The target is a bacterial RNase H type-1 domain-containing protein.

Target sequence: MVEDITPPKRIVLIFDGGSRGNPGPAYGSYRLELPDLPPMDRSIEFEEPLTNNQAEYRTLLAALETLVELLEQRGTPTHGTILEIQTDSELVARQLSGVYKVRNPKLQPLYDRVRALLARFDHWEVHWQPREVIYQYFGH

Starting nanobody, numbered sequentially along the chain: QLQLVESGGGLVQAGGSMRLSCAASRNVDDFSVGWHRQAPGKQRELVAKIIFGGILYADSVKGRFTISRDNTKNTVYLQMNSLKVEDTAVYYCAALDLDTLERYWGQGTQVTVSS

Backbone model:
């Protein structure tokens, strides 16, 4: 039997968030790579002080919302694609993959919303990357 | 249900400034709010938004445009400086309910930048 030999289209989402002081002045950056578009880079400055982990999750949420809106605007279905998420946050990577439970009450609502957005995709993966790989995209 | 009404658009000379306002029919603290624009023959594009307490801009407007909000007036602003002809577009206020993921749009306001 011959399966569909067309490789699935891969969307890459790269993000990094952080703060100075943890908690402190917080920032984030993300990159969206879609097959038929130039890469889209965005940087974020947060209005309130955040912990590093809060900044990571809020940055991921902003990237996912932007991606979902972009796909809806273009009429591009999420089936037949793989969403690859890259991060240097071990906590976020392990929580999304199910290795770590989310026990922090301030992170739980962020995690739940990330999972709700990810549920729009038939297939998604989270890949941990060393800091120096992520740093090359955003300088942080 | 949420209603969004834009104001402040019009004709402006290149290099000039303009401020857009977006009045929301109720409090939008739990929404992502922002501005999109659509030039003739192009797809609507993000200009700026406030989402999960973060502010982000499209690269084409970074350093020239500033988004802000006044929660006591349920109003979102876009201050546009150093305007270019390529900024000519219909500008739409947008809001996303972060709980239901429902998106709301205003009717748009025309901004025309002349050389």
């Amino acid at each position: 039997m011959v399966e569909d030999i067309t490789p699935p289209k891969r969307i890459v989402l790269i993000f990094d968030g952080g703060s100075r002081g943890n908690p402190g002045p917080a920032y984030g950056s993300y990159r969206l790579e879609l097959p038929d578009l130039p890469p889209m880079d965005r940087s974020i400055e947060f209005e309130e002080p955040l912990t590093n982990n809060q900044a990571e999750y809020r940055t991921l949420l902003a990237a996912l919302e932007t991606l979902v809106e972009l796909l809806e605007q273009r009429g591009t279905p999420t089936h037949g694609t793989i969403l690859e998420i890259q991060t240097d946050s071990e906590l976020v990577a392990r929580q999304l993959s199910g290795v770590y439970k989310v026990r922090n009450p301030k992170l739980q609502p962020l995690y739940d919303r990330v999972r709700a957005l990810l549920a729009r995709f038939d297939h998604w993966e989270v890949h941990w990357q060393p800091r120096e790989v992520i740093y090359q995209y955003f300088g942080h | 249900q949420l209603q969004l009404v834009e104001s402040g658009g019009g004709l402006v000379q290149a290099g000039g400034s303009m401020r857009l306002s977006c009045a929301a029919s109720r409090n939008v603290d739990d929404f992502s709010v922002g501005w999109h624009r659509q030039a003739p023959g192009k797809q609507r594009e993000l200009v700026a938004k406030i989402i999960f307490g973060g502010i982000l801009y499209a690269d084409s407007v970074k350093g020239r445009f500033t988004i802000s909000r006044d929660n006591t007036k349920n109003t979102v602003y876009l201050q546009m400086n150093s305007l270019k002809v390529e900024d000519t577009a219909v500008y739409y206020c947008a809001a996303l309910d972060l709980d239901t993921l429902e998106r709301y749009w205003g009717q748009g306001t025309q901004v025309t930048v002349s050389s």

All structures and binding effects described here come from prediction, and none has been measured.

## Step 1: K49V

Carrying K49V, the binder is predicted to bind far worse than its parent, the starting design. Lys49 in CDR2 forms salt bridges with Glu65 and Glu69 on a target helix and hydrogen-bonds to the neighbouring Thr66. Valine has neither the reach nor the charge for this, which probably explains why no reliable complex emerges.

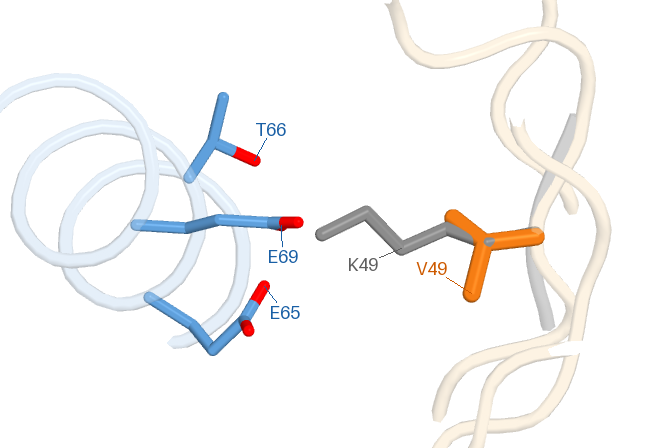
K49V laid onto the parent's pose near target Glu65, Thr66 and Glu69, with the old side chain gray, the new one orange and target residues blue. Throughout, dashed lines are the polar contacts of just the one model drawn; the text counts only contacts that most of the models share.

## Step 2: F52E

In simulations of the complex, the F52E variant binds far less favorably than the parent. The ring of CDR2 Phe52 lies against target Arg58, Leu61 and Arg113. Glutamate might seem a natural partner for those arginines, but the variant finds no convincing placement, suggesting that nonpolar contact matters more here.

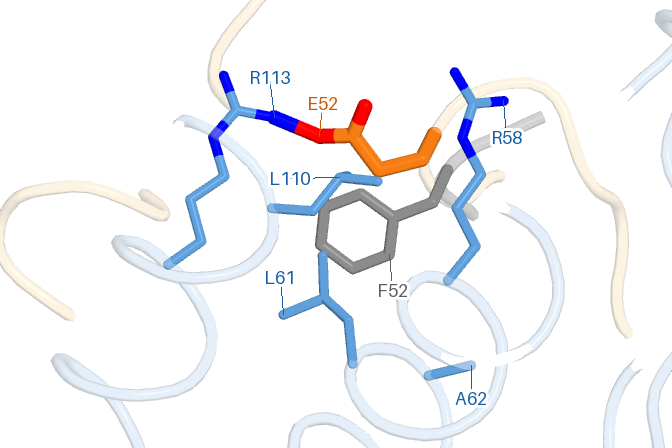
F52E beside target Arg58, Leu61, Leu110 and Arg113.

## Step 3: L56I

Here L56I raises predicted binding, and the variant becomes the parent. Leu56 in CDR2 rests on Ile44 of a target strand; isoleucine keeps that contact and also reaches target Arg42. Its branched shape may fit the strand better, outweighing the loss of the salt bridge from binder Lys49 to target Glu69.

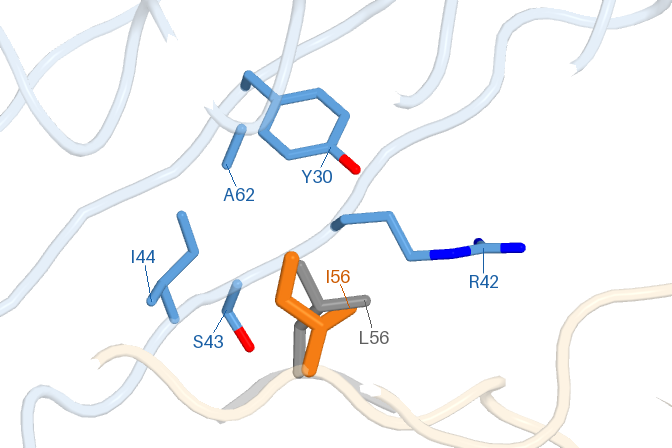
L56I with target Tyr30, Arg42, Ser43 and Ile44.

## Step 4: L101Q

The binder with L101Q should bind the target more avidly than the parent. Leu101 in CDR3 touches target Ala116 and Leu117. Glutamine preserves this packing, extends it to Arg120, and adds hydrogen bonds to that arginine and the Ala116 backbone, so an amide seems well suited to this partly polar stretch of helix.

Elsewhere, binder Asp30 gains a salt bridge to target Arg113, while binder Ser32 and Ile51 settle against target Glu65 and Leu61, respectively. The change is kept.

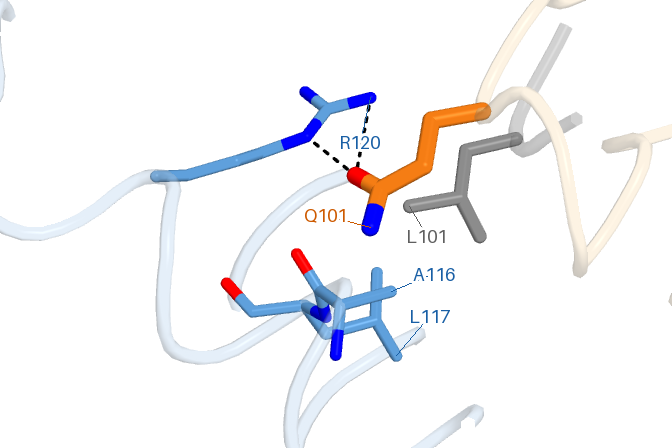
L101Q next to target Ala116, Leu117 and Arg120.

## Step 5: Q101E

With Q101E, the binder is expected to bind worse than the parent. Glutamate forms salt bridges with target Arg113 and Arg120, but gives up the glutamine's packing, cannot donate a hydrogen bond to the Ala116 backbone, and sits near the like charge of target Glu65. Binder Asp30 also loses its bridge to Arg113. These costs apparently exceed the gain, and Gln101 stays.

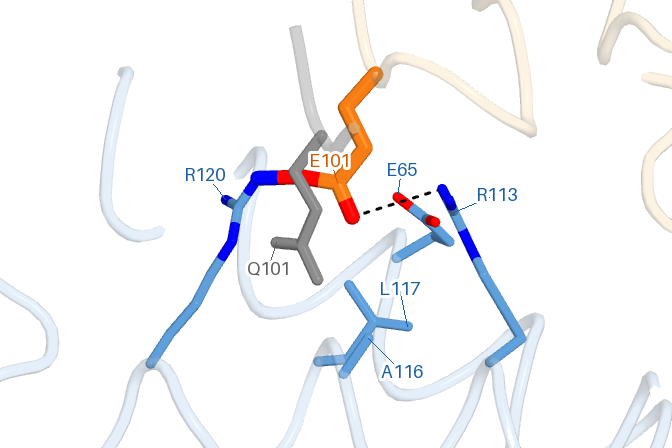
Q101E among target Glu65, Arg113, Ala116 and Arg120.

## Step 6: L98V

In the modelled complex, the L98V variant binds less favorably than the parent. Leu98 in CDR3 leans on target Arg113, whereas the shorter valine meets Glu65 instead. Binder Phe52 and Gln101 also pick up contacts with Glu65, but Asp30 loses its salt bridge, and Ser32 and His36 lose packing. Leucine's length may help hold the loops in their better arrangement.

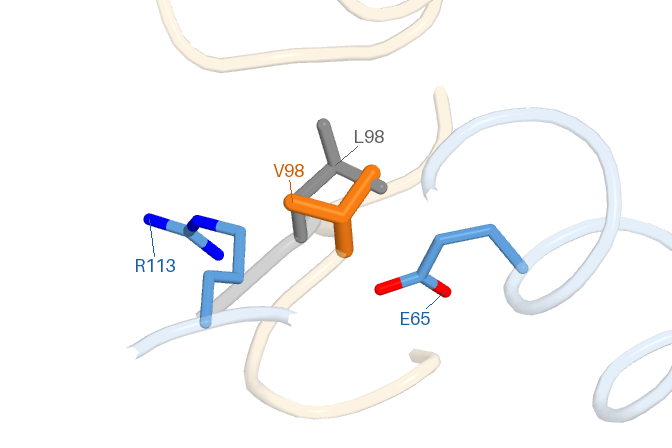
L98V near target Glu65 and Arg113, with the parent laid onto the new pose.

## Step 7: G54F

Here G54F sharply lowers computed binding. Gly54 in CDR2 only grazes the target strand at Ile44, Glu45 and Phe46. With phenylalanine there is no dependable binding mode. The likely reason is that the loop passes too close to the strand to admit a ring, or needs glycine's backbone freedom.

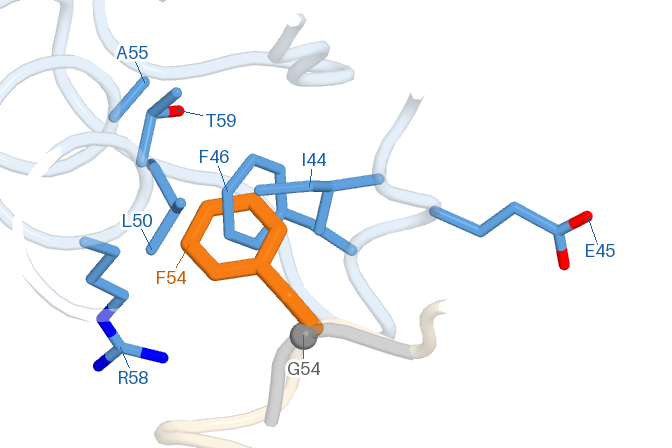
G54F laid onto the parent's pose, with target Ile44, Glu45, Phe46 and Arg58.

## Step 8: K49A

The binder with K49A should bind far less avidly than the parent. In this comparison the parent's Lys49 engages target Glu65, Thr66 and Glu69, while alanine makes no lasting contact. Binder Asp30, Ser32 and His36 lose contacts too. Taken with valine, this points to a need for a long, positive side chain at the acidic patch.

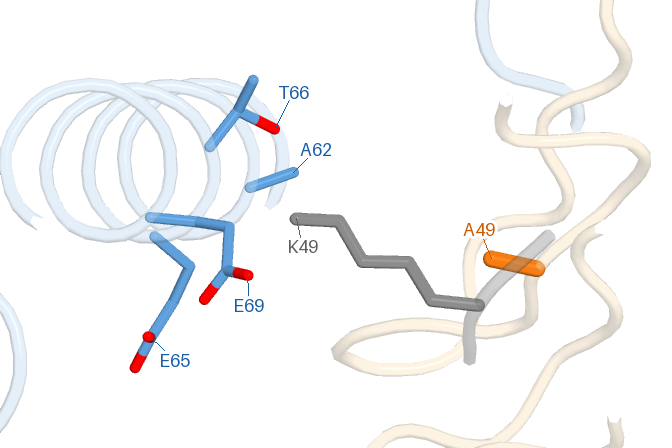
K49A facing target Ala62, Glu65, Thr66 and Glu69.

## Step 9: G54I

Carrying G54I, the binder is predicted to bind far worse than the parent. Glycine's light touch on target Ile44 through Phe46 gives way to a complex that cannot be placed with confidence. An aliphatic side chain thus fares like the aromatic one, consistent with a limit on space or backbone shape.

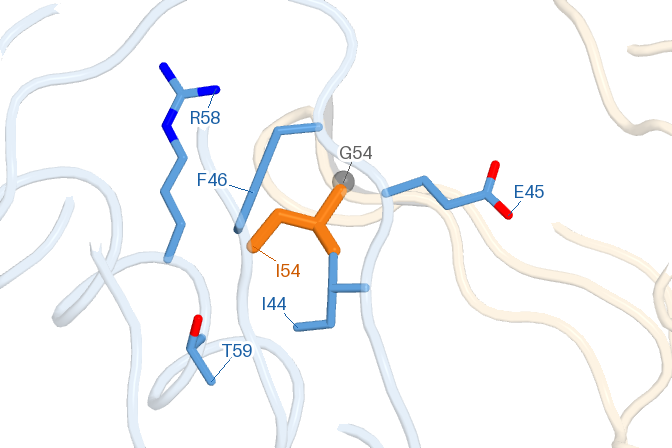
G54I laid onto the parent's pose beside target Ile44, Glu45 and Phe46.

## Step 10: F52D

In simulations, the F52D variant binds much less favorably than the parent. Phe52 covers target Arg58, Leu61, Leu110 and Arg113, and its backbone hydrogen-bonds to Arg58. Aspartate, like glutamate, yields no well-defined complex, presumably because a carboxylate is costly to bury against leucines.

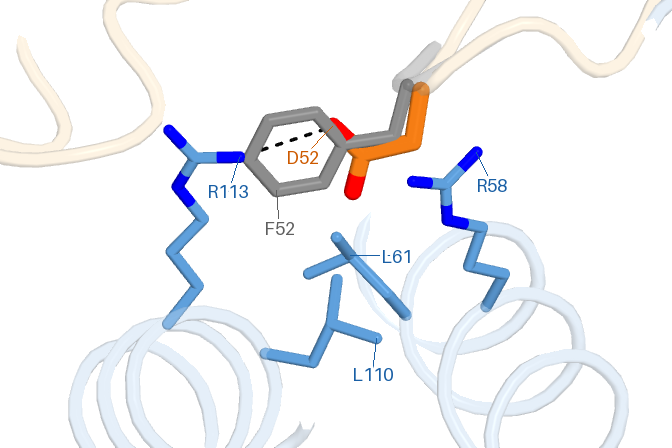
F52D with target Arg58, Leu61, Leu110 and Arg113.

## Step 11: G53F

Here G53F greatly lowers predicted binding. Gly53 in CDR2 makes a main-chain hydrogen bond with the backbone of target Glu47, just beyond the strand. The variant has no trustworthy docked position. Backbone pairing demands a close approach, which a bulky ring probably prevents.

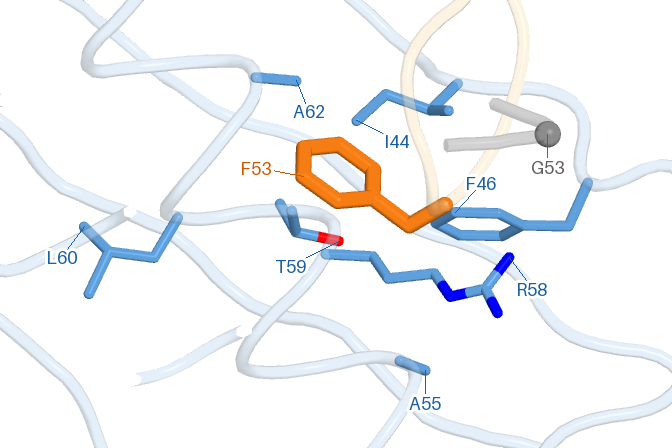
G53F laid onto the parent's pose among target Phe46, Ala55, Arg58 and Thr59.

## Step 12: F52L

The binder with F52L should bind more avidly than the parent, and it takes the parent's place. Leucine retains the backbone hydrogen bond to target Arg58 and the packing against Arg58 and Leu61. It gives up target Leu110 and Arg113, and binder Gln101 loses its backbone hydrogen bond to target Arg120. The contacts alone do not explain the gain; perhaps the smaller hydrophobe seats more comfortably.

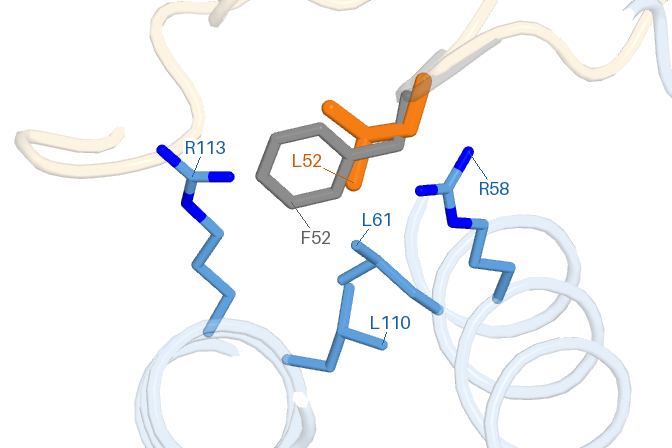
F52L against target Arg58, Leu61, Leu110 and Arg113.

## Step 13: I55R

Carrying I55R, the binder is expected to bind about as well as the parent, and the change is not kept. Either residue at this CDR2 position pairs its backbone with that of target Glu45. Arginine trades isoleucine's packing on target Glu47 for salt bridges with Glu45 and Glu47, which may only just repay the cost of desolvating and ordering it.

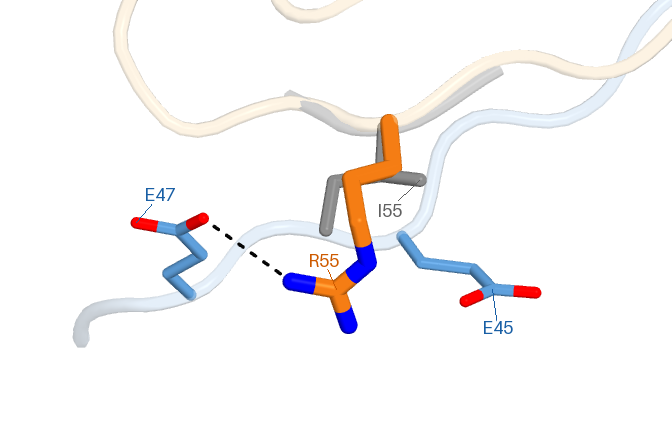
I55R alongside target Glu45 and Glu47.

## Step 14: L52G

In the simulated complex, the L52G variant binds far less favorably than the parent. The backbone hydrogen bond to target Arg58 survives, but the packing on Arg58 and Leu61 disappears, as does the salt bridge from binder Arg69 to target Glu47. New contacts from binder Lys49, Ile56 and Leu98 do not compensate, which argues that the nonpolar side chain itself matters.

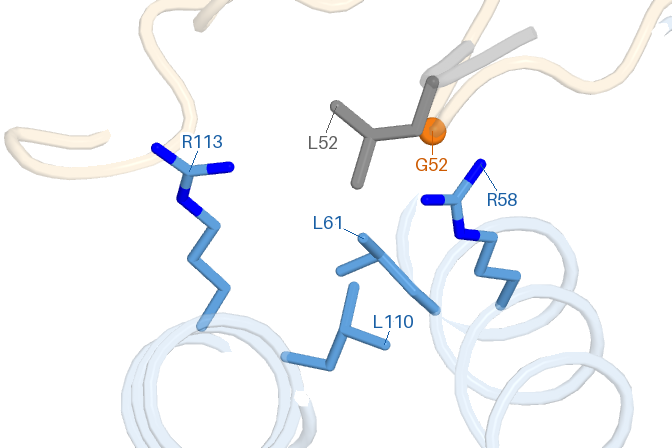
L52G near target Arg58, Leu61, Leu110 and Arg113.

## Step 15: L52E

Here L52E steeply lowers modelled binding. A charge replaces the leucine that lay against target Arg58 and Leu61, and no credible complex results. This agrees with the earlier acidic changes at this position.

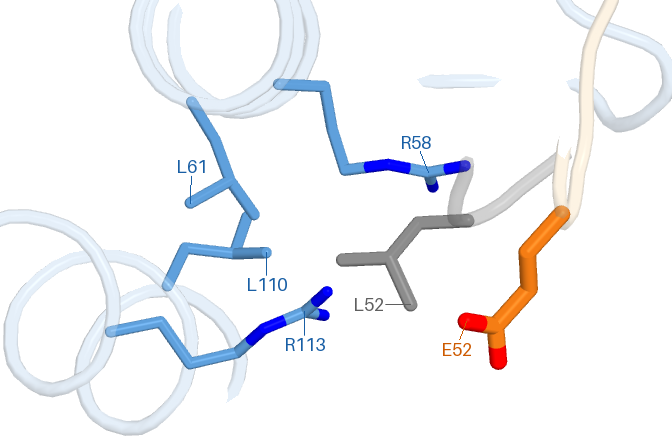
L52E beside target Arg58, Leu61, Leu110 and Arg113.

## Step 16: S32N

The binder with S32N should bind far less avidly than the parent. Ser32 in CDR1 sits against target Glu65 and hydrogen-bonds to it. Asparagine could also donate a hydrogen bond, yet the variant's placement is uncertain, so the site may have room only for something small.

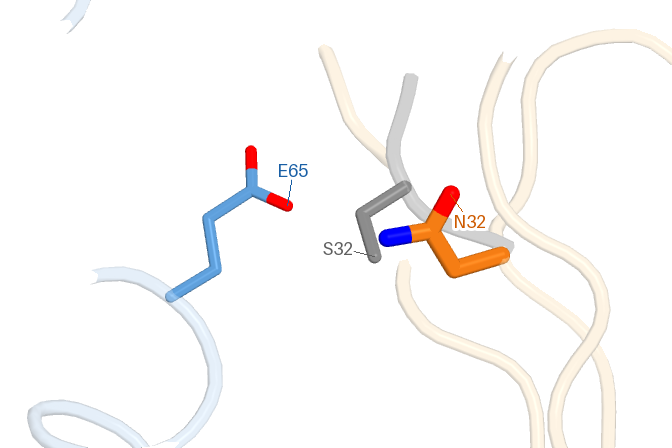
S32N next to target Glu65.

## The resulting design

The best design comes from step 12 and carries L56I, L101Q and F52L. It is predicted to bind far better than the starting nanobody, with a confidently modelled interface.

Final sequence: QLQLVESGGGLVQAGGSMRLSCAASRNVDDFSVGWHRQAPGKQRELVAKIILGGIIYADSVKGRFTISRDNTKNTVYLQMNSLKVEDTAVYYCAALDLDTQERYWGQGTQVTVSS

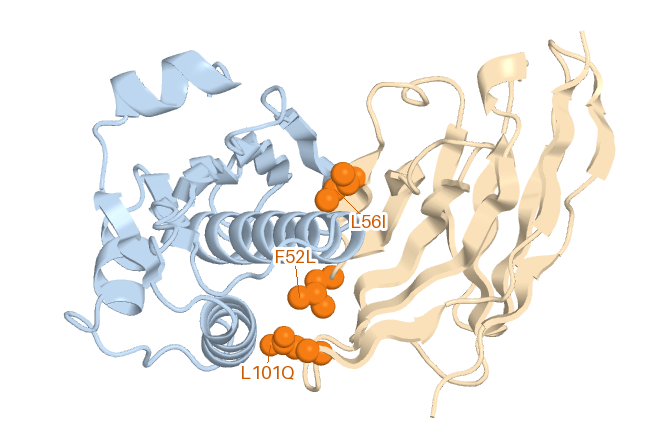
The whole final complex, with the target pale blue, the binder pale orange and the side chains changed from the start as orange spheres.

## What this target wants

At the target's acidic helix face, around Glu65 and Glu69, the predictions favor a long cation at binder position 49 and a small hydrogen-bond donor at 32. Binder His36 and Arg103 also contact this patch, though neither is tested.

In CDR2, they favor a medium-sized hydrophobe at 52 against target Arg58 and Leu61: leucine beats phenylalanine, while acids and glycine do far worse. Along target Arg42 through Glu47, they favor glycine over bulky residues at binder 53 and 54, and isoleucine over leucine at 56. Position 55 pairs through its backbone and accepts isoleucine or arginine.

In CDR3, they favor leucine over valine at 98, against target Arg113, and a neutral amide at 101 that both packs and hydrogen-bonds near target Ala116 and Arg120. On these predictions, the things to avoid are replacing Lys49 with a short nonpolar residue, crowding the small interface residues, and adding an acid merely because a target arginine is nearby.